Designing a minibinder against a COQ10 START domain protein

The target is the coenzyme Q-binding protein COQ10 START domain-containing protein from Phyllobacteriaceae.

Target sequence: MPSNVFRFDESWHIPEATPQEVWEVLSDAELLPLWWGDVYKEVEPLDRKGKATVCSRARARARGALPYELNFIVEAAELEPGRLVVVKTFGDFDGLWRAELSPSGTSTQVQLTWQVTVLRPILKFLAPLLRPAFAWNHRWTTPRGEAGLKRYLAENKKRTA

Starting binder: DDEENEEMRRAARAVYEIILTAAREILEDNDGGDDDDDEEVEFAYEMIREATRGYRLVLRRLQ

Computed backbone of the complex, before any changes:
Amino acid sequence: MPSNVFRFDESWHIPEATPQEVWEVLSDAELLPLWWGDVYKEVEPLDRKGKATVCSRARARARGALPYELNFIVEAAELEPGRLVVVKTFGDFDGLWRAELSPSGTSTQVQLTWQVTVLRPILKFLAPLLRPAFAWNHRWTTPRGEAGLKRYLAENKKRTA
Amino acid sequence: DDEENEEMRRAARAVYEIILTAAREILEDNDGGDDDDDEEVEFAYEMIREATRGYRLVLRRLQ
């Protein structure tokens, strides 16, 4: 793997939710502060109203485990209802976030890949320090995302039932 | 370039210090006679080791 590319894999198990139900949450960036609010503080759509479509963009403000905020653009790169969400991010670091969904009984399994590419020469030179920082941030953010998504879906079913 | 190298040293130190501060807070939160979450303590030490290794490597490249 190129030294300026960092990749992290994770798997989430979302109980009592169909792949389509999970997909509708994951594909809508405006919902991020509602379920992943520990990380995503604000999301503002840039070029659409309502449901995300391929090439739709939003501006995100986020904070991980480290004491600083990041501002970046998120772009829906691939959307396959009930099966796949691919998002590209542009900003301080370029990223790719891929979520592949599959049914598991009454639950949904989400296979996640985060990929971060460092292009700026100064940041590329700092890669040996950035790798542990990215790893720490991934370890801090992903359990909070999994728990938040489970909670969000469970609460929405109560309210609509 | 000497000015670019100084700027790189300052950036590397800033990142390193941020990582050490975050790891230290984890270690302090898990210290005090409660030993039920060794996994977080081990993670913090591993992060310190990895960041120290990375910091030394960056500094070596700037010499």
């Amino acid at each position: 793997m190129p030294s300026n590319v960092f990749r992290f894999d994770e798997s989430w198990h979302i109980p009592e939710a169909t792949p389509q139900e999970v997909w509708e949450v994951l594909s809508d960036a405006e919902l991020l502060p509602l379920w992943w609010g520990d990380v995503y503080k604000e999301v503002e759509p840039l070029d659409r109203k309502g449901k995300a479509t391929v090439c739709s963009r939003a501006r995100a403000r986020a904070r991980g485990a480290l004491p600083y905020e990041l501002n970046f653009i998120v772009e829906a790169a691939e959307l396959e209802p009930g099966r796949l969400v691919v998002v590209k991010t542009f900003g301080d670091f370029d990223g790719l976030w891929r979520a592949e969904l599959s049914p598991s009984g009454t639950s949904t399994q989400v296979q996640l890949t985060w990929q971060v590419t460092v292009l700026r020469p100064i940041l590329k030179f700092l890669a040996p320090l950035l790798r542990p920082a990215f790893a720490w941030n991934h370890r801090w953010t992903t359990p909070r995302g999994e728990a938040g998504l489970k909670r969000y879906l469970a609460e929405n079913k109560k309210r609509t039932a | 370039d000497d000015e670019e190298n100084e700027e790189m040293r300052r950036a590397a130190r800033a990142v390193y210090e941020i990582i050490l501060t975050a790891a230290r807070e984890i270690l302090e939160d898990n210290d005090g006679g409660d030993d039920d979450d060794d996994e977080e303590v081990e993670f913090a030490y591993e992060m310190i080791r990895e960041a120290t290794r990375g910091y030394r490597l960056v500094l070596r490249r700037l010499q």

Every structure and every effect on binding described here comes from computation rather than experiment.

What does D38A/V58I do to the starting binder?

Prediction: Computed binding goes up, and this mutant becomes the current lead. On the binder's second helix, I58 keeps valine's contacts with target F125, L126 and P128 and also reaches L129. The extra carbon plausibly fills this nonpolar patch better, although D38A, with no stable contact before or after, may contribute.

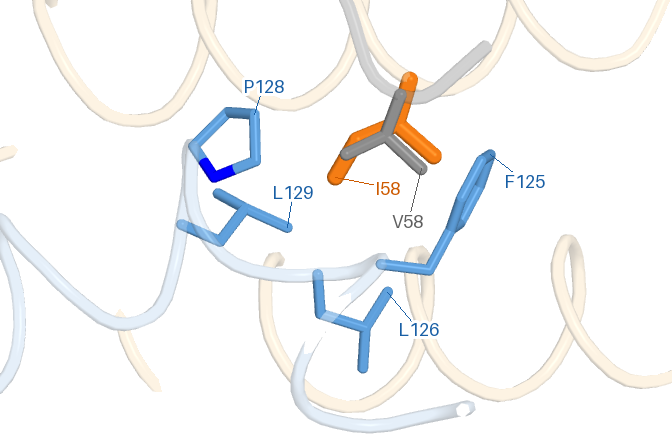
V58I beside target F125, L126, P128 and L129, with the old side chain gray, the new one orange and target residues blue. In every panel, a dashed line is a polar contact in that particular model; the text counts only contacts that most of the models share.

How does Y16E/I58Y/L62V compare with the current lead?

Prediction: It scores far below. Binder Y16, I58 and L62 all rest on the target's patch between F125 and L129, which may tolerate charge or reshaping poorly. The mutant cannot be placed reliably, so its contacts are unknown.

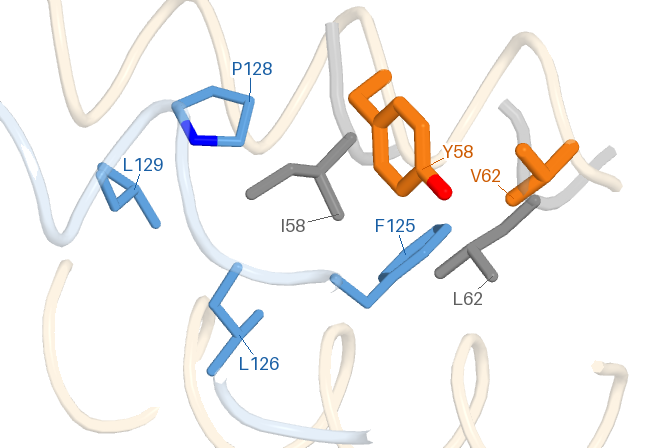
I58Y/L62V laid onto the earlier pose, with target F125, L126, P128 and L129.

What about E39D/I58M?

Prediction: Computed binding goes down. M58 meets the same four target residues as isoleucine, and position 39 holds none. Binder A11 gains target L126 while binder R61 loses F125, so flexible methionine may seat the helices differently from branched isoleucine.

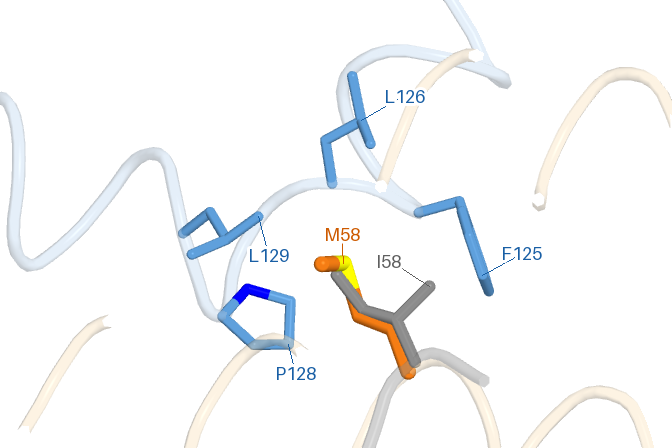
I58M with target F125, L126, P128 and L129.

Where does V15T/F43I/R61L land?

Prediction: It scores below the current lead. T15 and L61 retain target L129 and F125, respectively, but I43 keeps only R139 and gives up W136. Losing an aromatic partner for that tryptophan is one possible cost, and setting polar threonine against leucine is another.

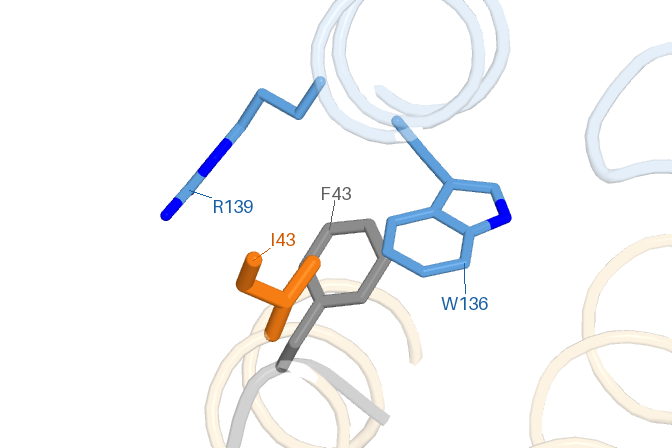
F43I with target W136 and R139.

How does A11L/L20I/V41I perform?

Prediction: Computed binding stays about level, and the current lead is kept. A11, on the binder's first helix, only grazes target I122 and L126, whereas L11 settles against L126. Binder I18 meanwhile loses target Y68, perhaps offsetting that gain. Positions 20 and 41 make no lasting contact.

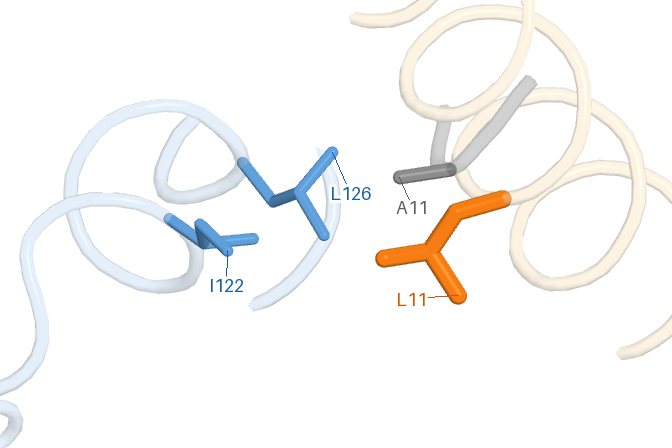
A11L with target I122 and L126.

What follows from Y16Q/E39K/Y55R?

Prediction: The combination is predicted to be harmful. Both binder tyrosines lie against target L129; R55 still does, but Q16 hardly reaches it. Aromatic rings probably cover this leucine better than polar side chains do. Position 39 remains unengaged.

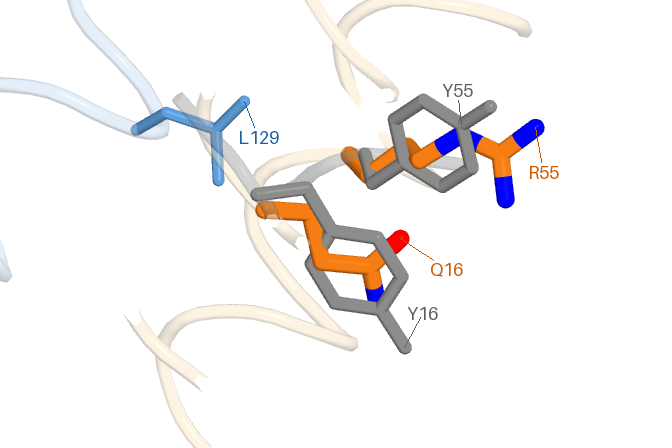
Y16Q/Y55R with target L129.

How does I18V/F43W/A51L fare?

Prediction: Computed binding drops. W43 keeps target W136 and trades R139 for W140, while L51 makes fuller contact with target L129. Shortening binder I18, however, releases target L66, P67 and Y68, which may outweigh those additions.

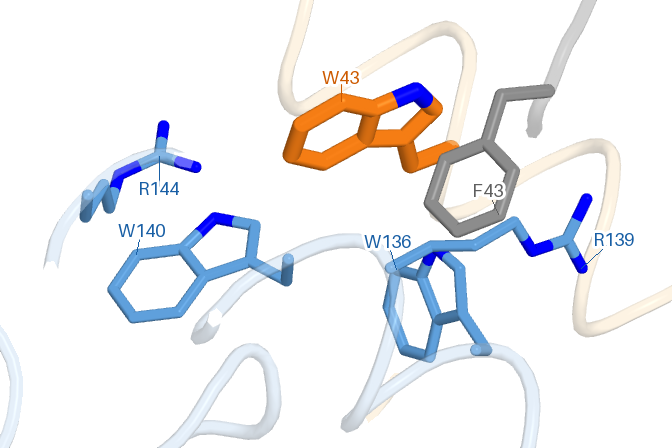
F43W with target W136, R139, W140 and R144.

Which way does A11Y/Y16L move the design?

Prediction: The mutant scores below the current lead. Y11 leans on target I122, which alanine only brushes, and L16 keeps the contact with target L129. These contacts do not explain the decline.

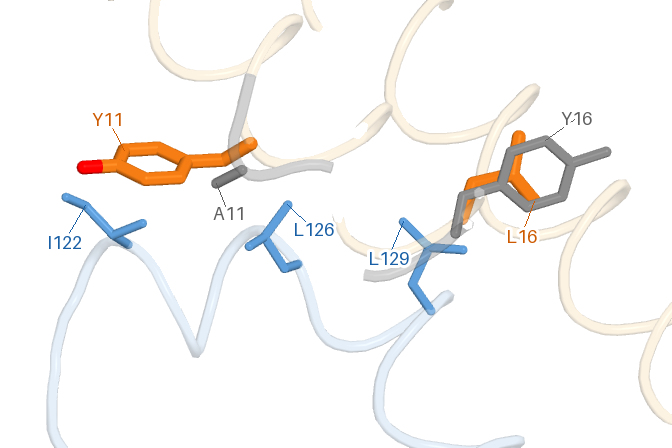
A11Y/Y16L with target I122, L126 and L129.

What should we expect of M8L/A22G/A51S?

Prediction: It scores above the current lead and takes its place. L8 preserves methionine's nonpolar contacts with target I122 and F125. G22 only skims target L66, which binder I19 now touches. S51 meets target W136 instead of grazing L129, and binder F43 adds W140. A smaller residue at 22 may let the helices resettle, but no replacement can be credited alone.

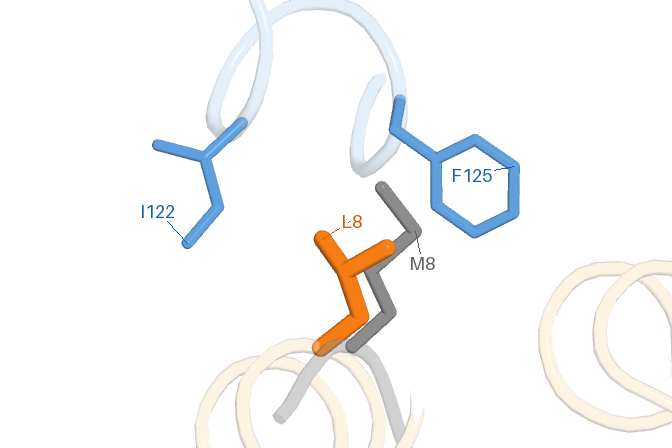
M8L with target I122 and F125.

What happens with I19L/R24T/R56A?

Prediction: Computed binding goes down. L19 keeps target L66 but exchanges W136 for A133. Binder E50 and S51 also leave W136, and although binder I26 arrives there, the tryptophan may be less well covered. Positions 24 and 56 have no stable target partner in either form.

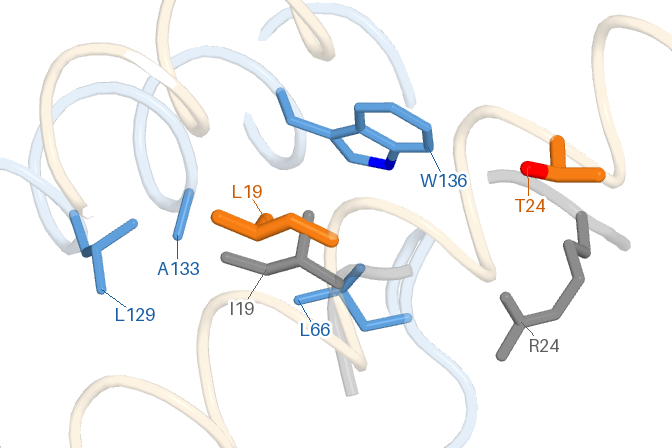
I19L/R24T with target L66, L129, A133 and W136.

And I19N/S51V?

Prediction: This pair is predicted to be harmful. N19 retains only target L66, and V51 shifts to target L129 and P132, so both leave W136. Binder Y55 also loses L129. The lost packing, or a polar amide in nonpolar surroundings, could be responsible.

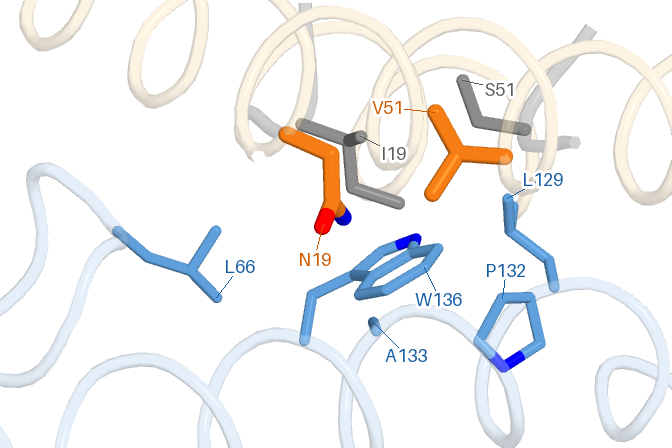
I19N/S51V with target L66, L129, P132, A133 and W136.

How does the design respond to E40H/F43R/E50H?

Prediction: Its computed binding falls. F43 sits against target W136, R139 and W140, whereas R43 puts a positive charge near the positive R139, suggesting repulsion on top of lost packing. H40 also drops a faint contact with target R144, and position 50 moves from target W136 to P132.

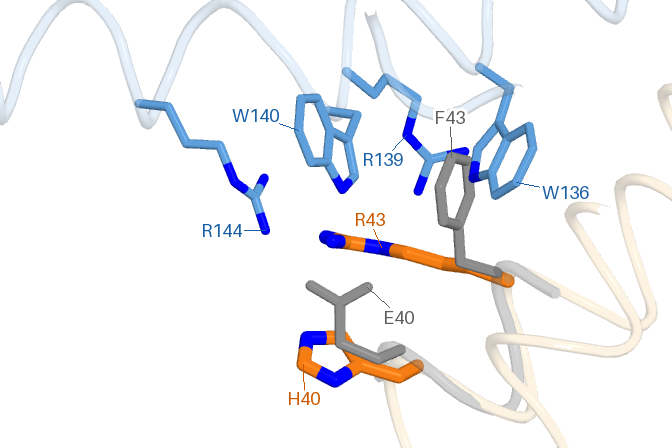
E40H/F43R with target W136, R139, W140 and R144.

What is the effect of A11E/E25K/E46L?

Prediction: Computed binding goes down sharply, with no dependable placement of the binder. In the current lead, E25 and E46 form salt bridges with target R63 and R139, which lysine and leucine cannot make. A11E also adds a charge near the greasy target L126. Any of these could matter.

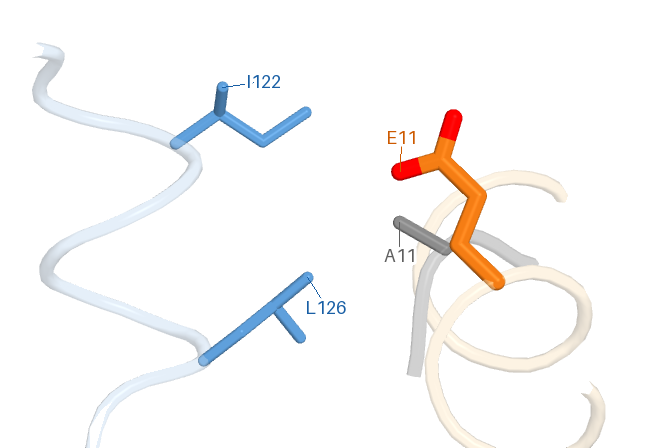
A11E with target I122 and L126.

Where does I19L/V41I stand?

Prediction: It scores below the current lead. L19 leaves target L66 and lies against P132, A133 and W136, while position 41 stays free. The salt bridges to target R63 and R139 vanish, as does binder F43's contact with W140, possibly outweighing the new packing.

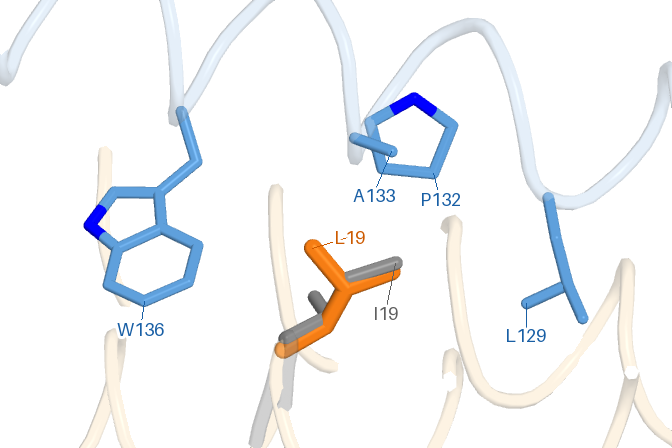
I19L with target L129, P132, A133 and W136, the old binder laid onto the new pose.

How does A11Y/E25V/I58M turn out?

Prediction: It scores far below the current lead, and its position on the target is too uncertain to assign contacts. Valine cannot keep binder E25's salt bridge with target R63. A11Y and I58M, which each appear in an earlier lower-scoring mutant, may together disturb the fit around target L126.

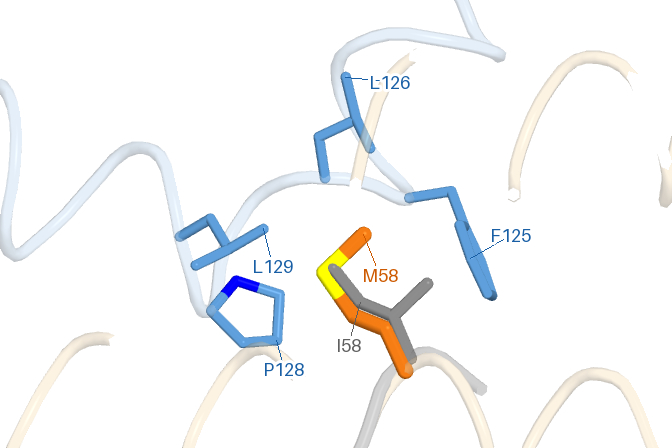
I58M with target F125, L126, P128 and L129.

What comes of N5K/E7L/I19L?

Prediction: The set is predicted to be helpful and becomes the current lead. L19 moves from target L66 and W136 to L129, P132 and A133; binder K5 and L7 hold no stable contact. Binder E40 gains a salt bridge with target R139 and binder E50 meets P132, though some contacts with target R63, P67 and W140 are lost. Since I19L also appears in two lower-scoring mutants, the accompanying replacements seem to matter, in a way their own contacts do not reveal.

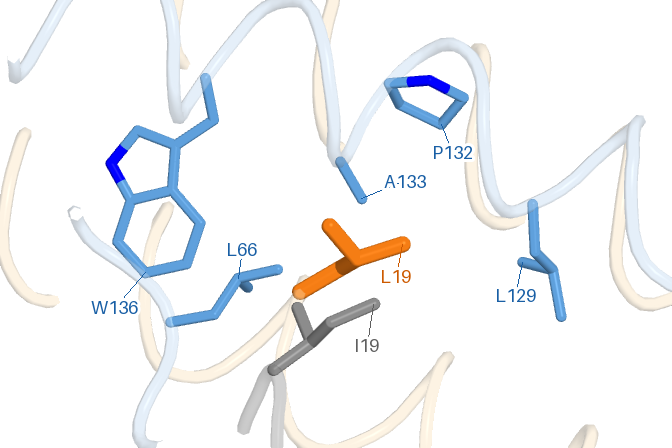
I19L with target L66, L129, P132, A133 and W136.

What does D35P/V41I/E42A bring?

Prediction: Computed binding goes down. None of these positions holds the target before or after, and binder E39 even gains a backbone hydrogen bond to target R139, so the contacts offer no explanation. Proline, which lacks a backbone amide hydrogen, might unsettle the second helix.

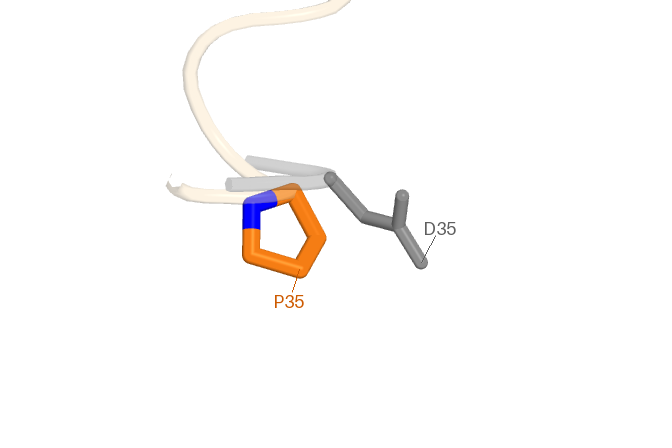
D35P, with no target residue near enough to be drawn.

What do we get from E6D/V15L?

Prediction: These replacements are predicted to be harmful. L15 touches target L129 just as valine does, and position 6 remains unengaged. The larger leucine may fit less comfortably, but the contacts show no clear cause.

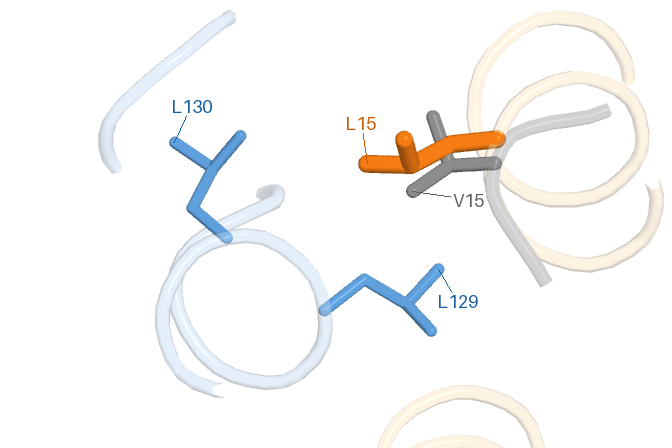
V15L with target L129 and L130.

The best design overall carries D38A/V58I, M8L/A22G/A51S and N5K/E7L/I19L. It scores far above the starting binder, and its interface is modelled with confidence.

Final binder: DDEEKELLRRAARAVYEILLTGAREILEDNDGGDDDDAEEVEFAYEMIRESTRGYRLILRRLQ

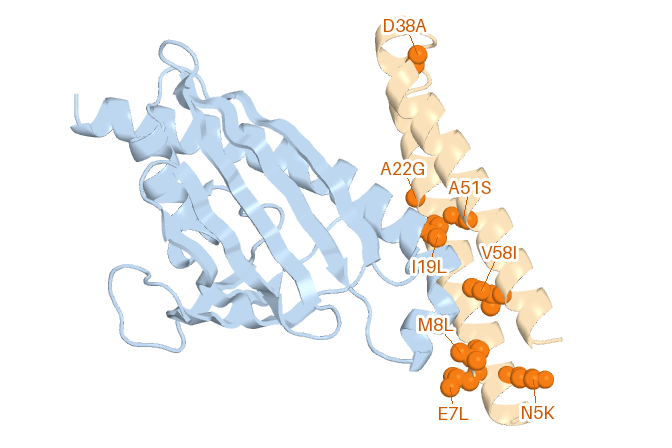
The whole final complex, with the target pale blue, the binder pale orange and side chains that differ from the start as orange spheres.

What, then, does this target want from a binder? The predictions favor nonpolar coverage of its helical surface from I122 to W136. On the binder's first helix, L8 meets target I122 and F125, compact V15 and aromatic Y16 cover target L129, and I18 reaches the target loop at P67. Position 19 suits an aliphatic side chain, with leucine favored only in some company. On the second helix, I58 spans the central target patch, flanked by binder Y55, L57, R61 and L62. Binder F43 and M47 cover target W136, binder E50 rests on target P132, and a glutamate such as binder E40 complements target R139.

The predictions disfavor mutants with polar replacements at binder positions 15, 16, 19 or 55, methionine or tyrosine at 58, a shorter side chain at 18, or a positive charge beside target R139. Removing glutamates that pair with target arginines also looks risky. Because every mutant combines replacements, each of these preferences remains an inference.